Client: The target is the polyisoprenoid-binding protein YceI from Rhodobacterales: MMRPALVLAGIIAAGPAIAQDLAMDTTKTDLATLQPGTYRLDQAHSSLIFAVDHIGISIFRASFDSFTATLEMDPADPGTAKLSATIDVASLDIPTPEPEGFRAMLTTAPWFDLTNHPEIILVSTAIRLTGEKAAEVEAVLTINGTSAPITMSVTALGGWVGNQYDPNARIGFHAEGRFSRSAVGFDVGLPPPGTTMGVADEVSFSVDAEFTGPPWEG

The starting minibinder is: MLEVEEVEILEEEGDELLIRVKFRMPVDKEERKKLKRSEVNRMVARLVAELVKEFGVEGVKYKVRLDDDGVEIEMKFKAKKKNYEDIIEFLEEL

A model of the two together, with the target as the first chain:
């Protein structure tokens, strides 16, 4: 309940500065107050990086530079959310020098099959809250038309409810996970059993994602 | 919008079945001209997620054929025998 003397003086004389300062700290936003609806990935402020062990003595890292996602959610009831994401296989980005034709090789069978499956697809099946801003997401990952369940751990980092000048809601996530690439049929180059002489089966990945959502309602 | 055309049990081992399902998309000629492989792949991936969630199907593989006669999807997966009738009912209600 508002005490008239303090709130009236602050709103009228000192103005909305106090309310504006609280809204400007996006890390303290009560995420349950964000608008329910469709949230779309802001690719300009998102990244997807993955890693695999190479012959047991180094970690190969690469990214996909183009991906999209749609998150249908009510932030007040986040366990009911639904995530759908697609990754453009042609956007594979290898940061190290590579032999001529290496990228072209990786985007054709038996590696990626760009002609028939130009996108890696992820569709959530369950979201289980593990903390105030944390969840385990179960999903089905599809690569080259082969599908398998995976899980990832997701943390919400903050949010923006919007205002009349910048009206669209925003929410930021960090996600991490691991999966067996052979479980999705991507078993090219696996080391022979009992050895490390190949590309490891376990893929680890890290996603940082900013989503934009429905406009502020006033 | 997928319609089941064929269902075949390819293998039976213990309490598990290897099932092949063929679907078609009922699209007219104008819709077919605008349809991209990626859109079909996304639709099938969403169906697979439902099958995994509802019935725990495993080892799902699918292929999409787009030609002048239309769109056909062939899907193979493993499922528990006890879920067979429920899976078929689910697929026929798409």

Consultant: All structures and binding effects discussed here are computed, not measured.

Client: With p.Asn41His, p.Val48Leu and p.Val60Leu, would the binder hold the target more firmly?

Consultant: No, far less firmly, by prediction. In binder helix 2, His41 keeps asparagine's hydrogen bond to the target's Asn116 backbone and adds contact with its His117, while Leu48 loses a faint touch on target Val140. In strand 3, Leu60 still pairs backbones with target Ser147. These small changes don't explain the drop.

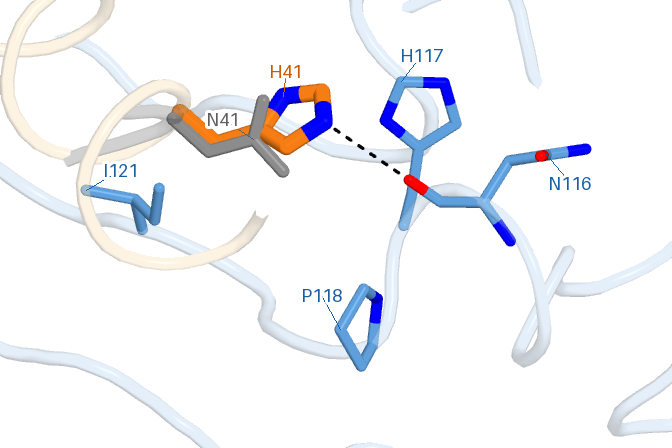
The p.Asn41His site with target Asn116 and His117, old side chain in gray, new in orange and target residues in blue. Each close-up shows one of several predicted models, with close polar atoms joined by dashes; only those that persist from model to model count as bonds in the text.

Client: Do p.Arg37Glu, p.Val48Ile, p.Lys53Leu and p.Tyr62Arg make the starting design stick better?

Consultant: No, predicted binding is much worse. Glu37 only grazes target Asn116, where arginine packs, and binder Asn41 loses its hydrogen bond there. Arg62 keeps the backbone bond to target Gly145 but lacks tyrosine's packing against that residue and Thr142. Those losses may outweigh any benefit from removing a positive charge near target Lys82.

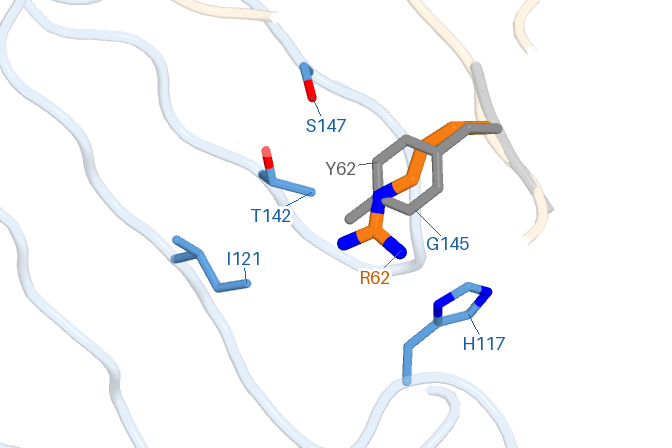
The p.Tyr62Arg site with target Thr142 and Gly145.

Client: Does binding survive p.Asn41His, p.Arg46Lys and p.Val60Ile intact?

Consultant: No, it weakens in the prediction. His41 keeps the bond to target Asn116, Lys46 brushes target Ser84 as well as Val123, and Ile60 adds packing on target Ser147. The contacts offer no clear cause.

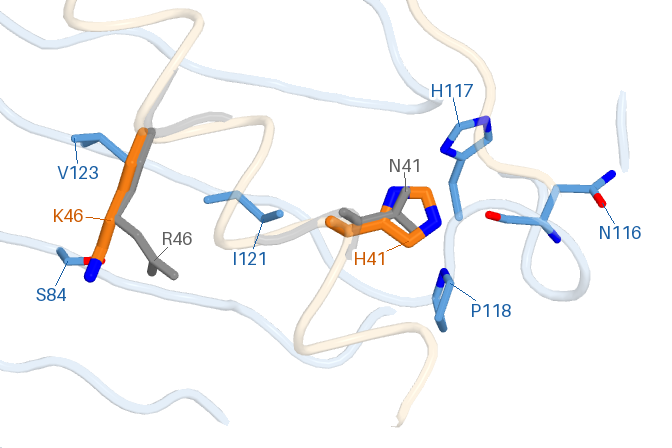
The p.Asn41His and p.Arg46Lys sites with target Asn116, Ser84 and Val123.

Client: Would p.Arg46Lys, p.Lys53Ala and p.Tyr62Gln give a firmer hold?

Consultant: Yes, the predicted hold is firmer. Ala53 still rests on target Thr125, without lysine's charge beside target Lys82, which plausibly relieves repulsion. Gln62 gives up target Thr142 but keeps both the backbone bond and packing at Gly145. Lys46 stays peripheral. No swap earns the credit alone, and all three enter the template, the design that later candidates build on.

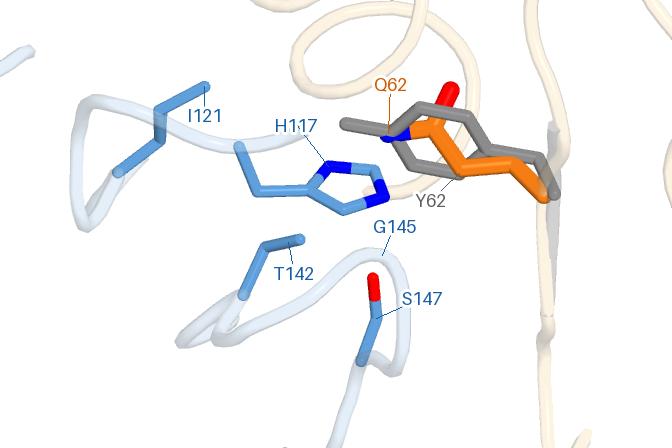
The p.Tyr62Gln site with target Thr142, Gly145 and Ser147.

Client: Do p.Ser38Ala, p.Asn41Phe, p.Lys46Arg and p.Gln62Phe help the template stick?

Consultant: No, modelled binding is far worse. Phe41 packs against target His117, Ile121, Thr142 and Gly145, but its ring cannot make asparagine's hydrogen bond. Phe62 shifts its packing from target Gly145 to Thr142, and Arg46 leans on target Val123. Extra hydrophobic contact seems to be no guarantee here.

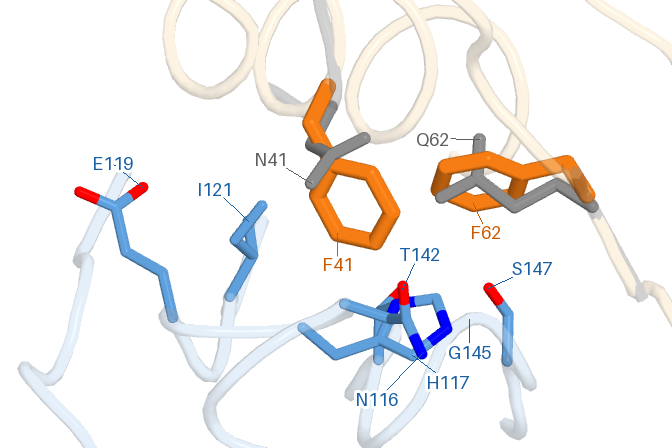
The p.Asn41Phe and p.Gln62Phe sites with target His117, Ile121, Thr142 and Gly145.

Client: Does binding withstand p.Arg37Tyr, p.Ala45Leu, p.Val52Met and p.Gln62Tyr?

Consultant: No, it is predicted to weaken sharply, with no reliable bound arrangement to inspect. In the template, Ala45 sits against target Ile121 and Val52 against target Val140, so longer side chains might push the helix away.

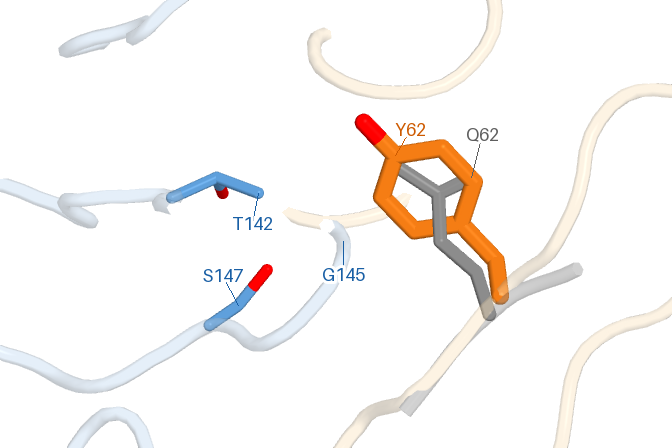
The p.Gln62Tyr site with target Thr142, Gly145 and Ser147.

Client: Would the binder grip more firmly with p.Asn41Ala, p.Ala45Ser, p.Ala49Leu and p.Gln62Met?

Consultant: No, the computed grip is far weaker, and the binder's placement is uncertain. Ala41 cannot supply the side-chain bond to target Asn116, and leucine may be too large where Ala49 meets target Val123 and Val140.

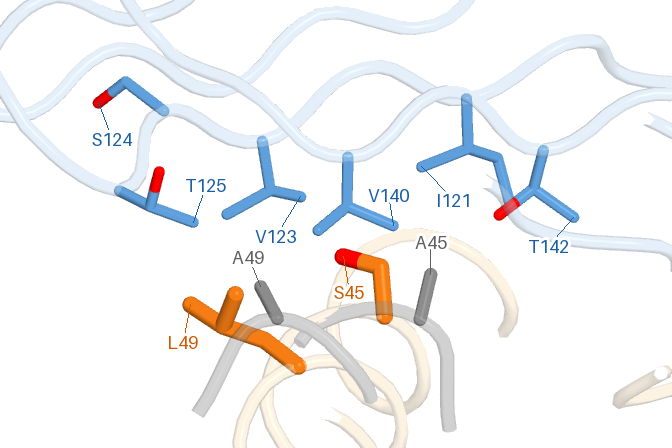
The p.Ala49Leu and p.Ala45Ser sites with target Ile121, Val123 and Val140.

Client: Is sticking any better with p.Val48Ala, p.Val52Ile, p.Gly59Ser and p.Val60Ile?

Consultant: Yes, predicted binding improves. Ile52 keeps valine's contact with target Val140 and also reaches Ser147, Ala148 and Pro149. Its extra carbon plausibly fills space there, perhaps helped by the smaller Ala48 one helical turn away. Ser59, in a loop, gains light contacts, Ile60 preserves the backbone pairing, and binder Arg42 gains packing on target Ile121. All four swaps join the template.

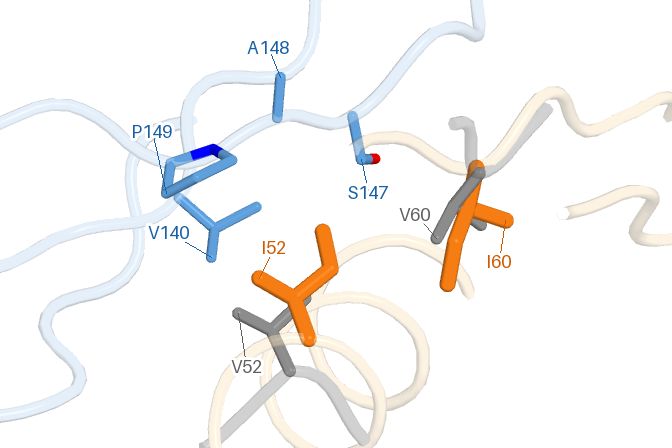
The p.Val52Ile and p.Val60Ile sites with target Val140, Ser147, Ala148 and Pro149.

Client: Does binding come through p.Glu12Gln, p.Val44Ala and p.Glu58Lys intact?

Consultant: Yes, it is predicted to be about the same. Binder positions 12 and 44 have no lasting target contact, and 58 only skims target Ser147 to Pro149 with either charge. The template stays as it is.

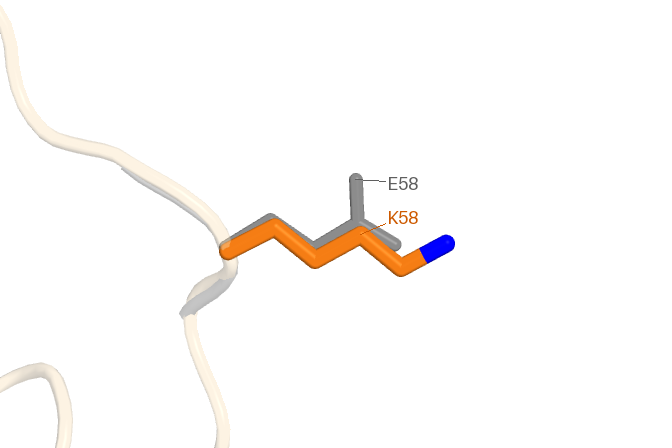
The p.Glu58Lys site, with no target residue close enough to draw.

Client: Would p.Asn41His, p.Ile60Thr and p.Lys61Arg tighten the hold?

Consultant: No, the modelled hold is about as firm as before, so they are not kept. His41 now lacks the bond to target Asn116, and binder Arg37 stops packing there, suggesting those contacts are dispensable in this combination. Thr60 retains the backbone bond to target Ser147, and Arg61 is as marginal as lysine.

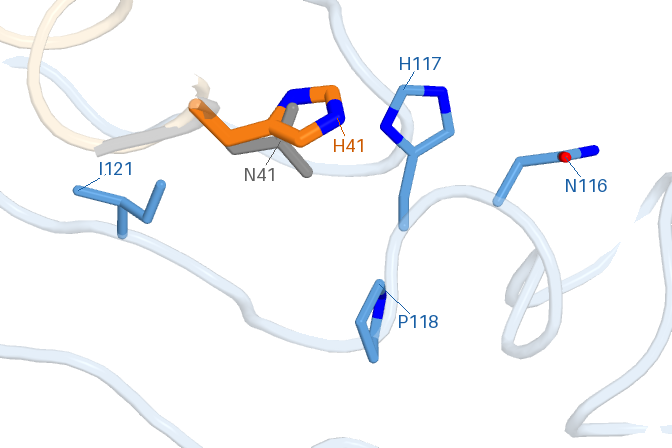
The p.Asn41His site with target Asn116, His117 and Ile121.

Client: Do p.Asn41Ser, p.Glu58Arg, p.Lys61Glu and p.Gln62Glu improve sticking?

Consultant: No, predicted binding is worse. The shorter Ser41 loses the bond to target Asn116, though binder Arg37 forms one instead, and Arg58 loses its light contacts. Glu62 keeps glutamine's contacts, which in this template include a hydrogen bond to target Ser147. Placing a charge there may carry a cost, but the cause is unclear.

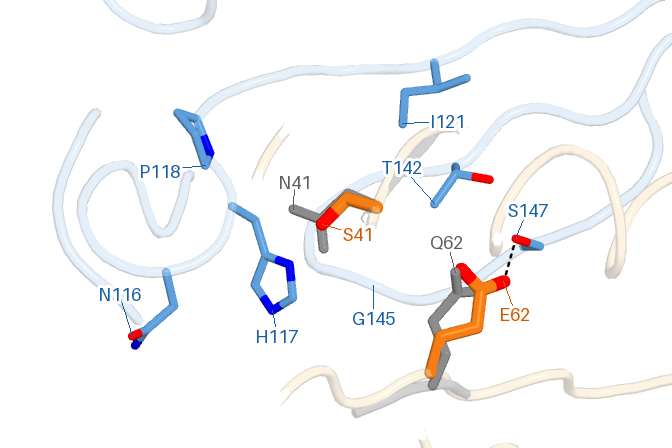
The p.Gln62Glu and p.Asn41Ser sites with target Asn116, Gly145 and Ser147.

Client: Does binding survive p.Arg42Tyr, p.Glu58Ala, p.Ser59Ala and p.Ile60Tyr?

Consultant: No, it falls steeply in the prediction. In helix 2, Arg42 forms a salt bridge with target Glu119 and packs on Thr86 and Ile121. Uncharged Tyr42 trades all that for packing and a hydrogen bond at target Ser84, probably a poor exchange. Both loop alanines lose contact, and although Tyr60 packs on target Ser147, binder Ile52 loses target Ala148.

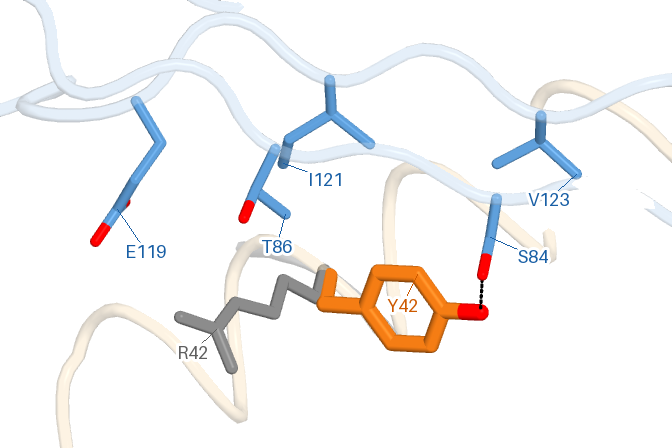
The p.Arg42Tyr site with target Ser84, Thr86 and Glu119.

Client: Would p.Arg42Lys, p.Ala45Ser and p.Ser59Ala make the hold firmer?

Consultant: No, it is predicted to be less firm. Lys42 stays positive and keeps target Ile121, yet misses Glu119 and Thr86, suggesting that arginine's reach and shape matter too. Ser45 gains a hydrogen bond to target Thr142, apparently without compensating, and Ala59 keeps serine's light contacts.

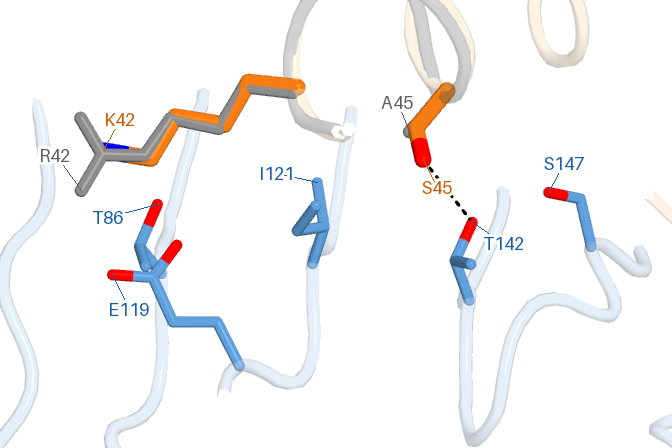
The p.Arg42Lys and p.Ala45Ser sites with target Thr86, Glu119 and Thr142.

Client: Does the binder stick better with p.Ala48Leu, p.Ala53Val and p.Ile60Met?

Consultant: No, computed binding is much worse. Leu48 and Val53 add bulk without new contacts, and Met60 loses the backbone bond to target Ser147. Binder Asn41, Arg42 and Ile52 each lose a contact too, so crowding may be unsettling the whole helix.

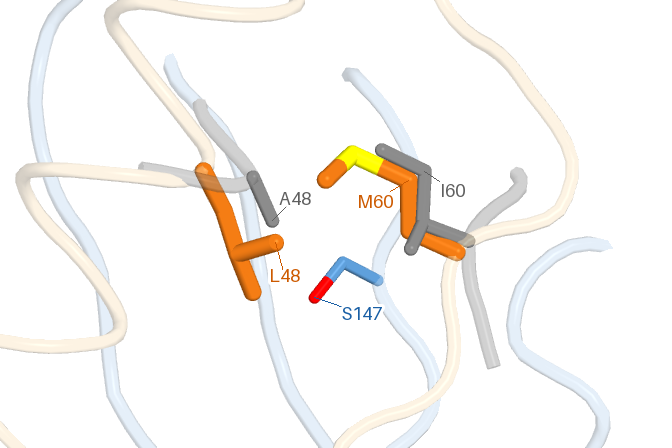
The p.Ile60Met and p.Ala48Leu sites with target Ser147.

Client: Is binding preserved through p.Arg42Gln, p.Lys46Asn, p.Ala49Glu and p.Lys61Arg?

Consultant: No, the prediction is far weaker and yields no trustworthy complex. Gln42 cannot form a salt bridge, and Glu49 would bring a charge against the target's hydrophobic Val123 and Val140. Either could contribute.

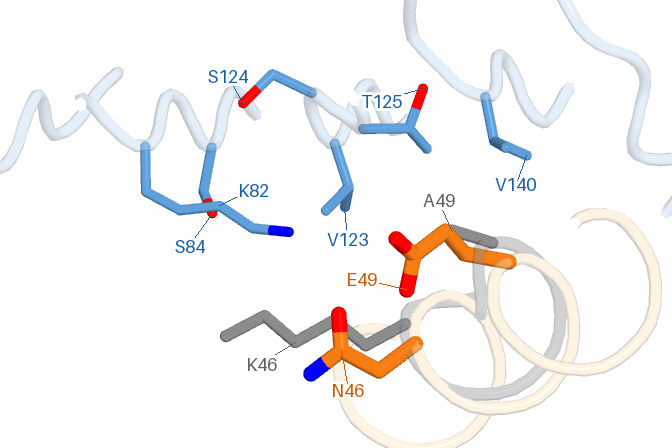
The p.Ala49Glu and p.Lys46Asn sites with target Ser84, Val123 and Val140.

Client: Would p.Ala45His, p.Ala48Tyr, p.Ile52Phe and p.Gln62Thr strengthen the grip?

Consultant: No, the expected grip is far weaker, without a dependable placement. Three rings replace smaller side chains on the helix face that meets target Ile121, Val140 and Ser147, so overcrowding is a reasonable guess.

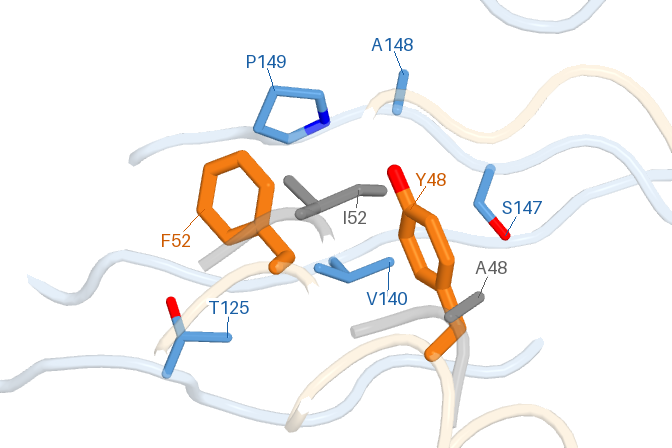
The p.Ile52Phe and p.Ala48Tyr sites with target Val140, Ser147 and Pro149.

Client: Do p.Arg37Gln, p.Ala48Gly, p.Ser59Asp and p.Gln62Leu make it stick better?

Consultant: No, predicted binding is far worse, and the binder shifts. Its positions 37, 48 and 59 lose contact, Leu62 cannot hydrogen-bond to target Ser147 through its side chain, and both the Asn41 bond and the Arg42 salt bridge disappear. Glycine may also loosen the helix.

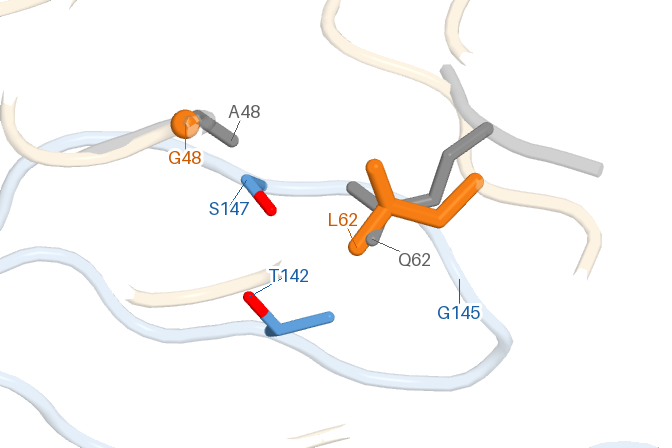
The p.Gln62Leu and p.Ala48Gly sites with target Thr142, Gly145 and Ser147.

Client: Which design comes out best overall?

Consultant: The template carrying p.Arg46Lys, p.Val48Ala, p.Val52Ile, p.Lys53Ala, p.Gly59Ser, p.Val60Ile and p.Tyr62Gln. It is predicted to bind better than the start, with a confidently modelled interface: MLEVEEVEILEEEGDELLIRVKFRMPVDKEERKKLKRSEVNRMVAKLAAELIAEFGVESIKQKVRLDDDGVEIEMKFKAKKKNYEDIIEFLEEL

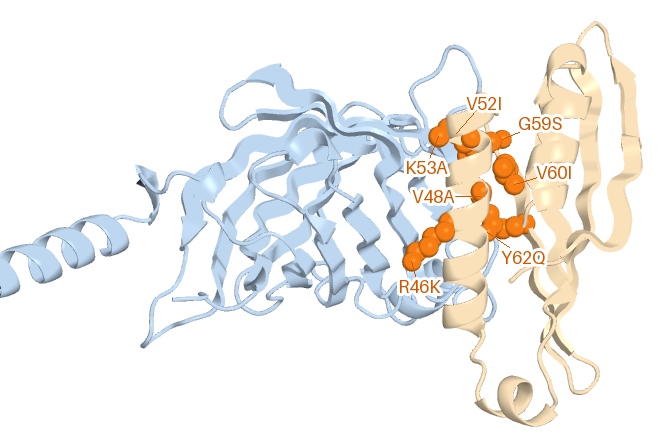
The final complex, target in pale blue and binder in pale orange, with side chains that differ from the start as orange spheres.

Client: What does this target want from a binder?

Consultant: The predictions favor a helix lying close against the target's strands, though grouped swaps make each preference an inference. On the binder, they favor alanine at 45 and 49 against target Ile121, Val123 and Val140, alanine at 48, and isoleucine at 52 reaching toward target Pro149. Position 53 is best left small and uncharged near target Lys82, while 42 calls for arginine to reach target Glu119.

Beside the helix, binder positions 60 and 62 pair backbones with target Ser147 and Gly145, with isoleucine or threonine at 60 and neutral, polar glutamine at 62. Binder Arg37 and Asn41 suit target Asn116, though those contacts appear less essential. The predictions disfavor bulk at 45, 48 and 49, charge against the target's valines, and swaps that sacrifice the salt bridge or backbone pairing.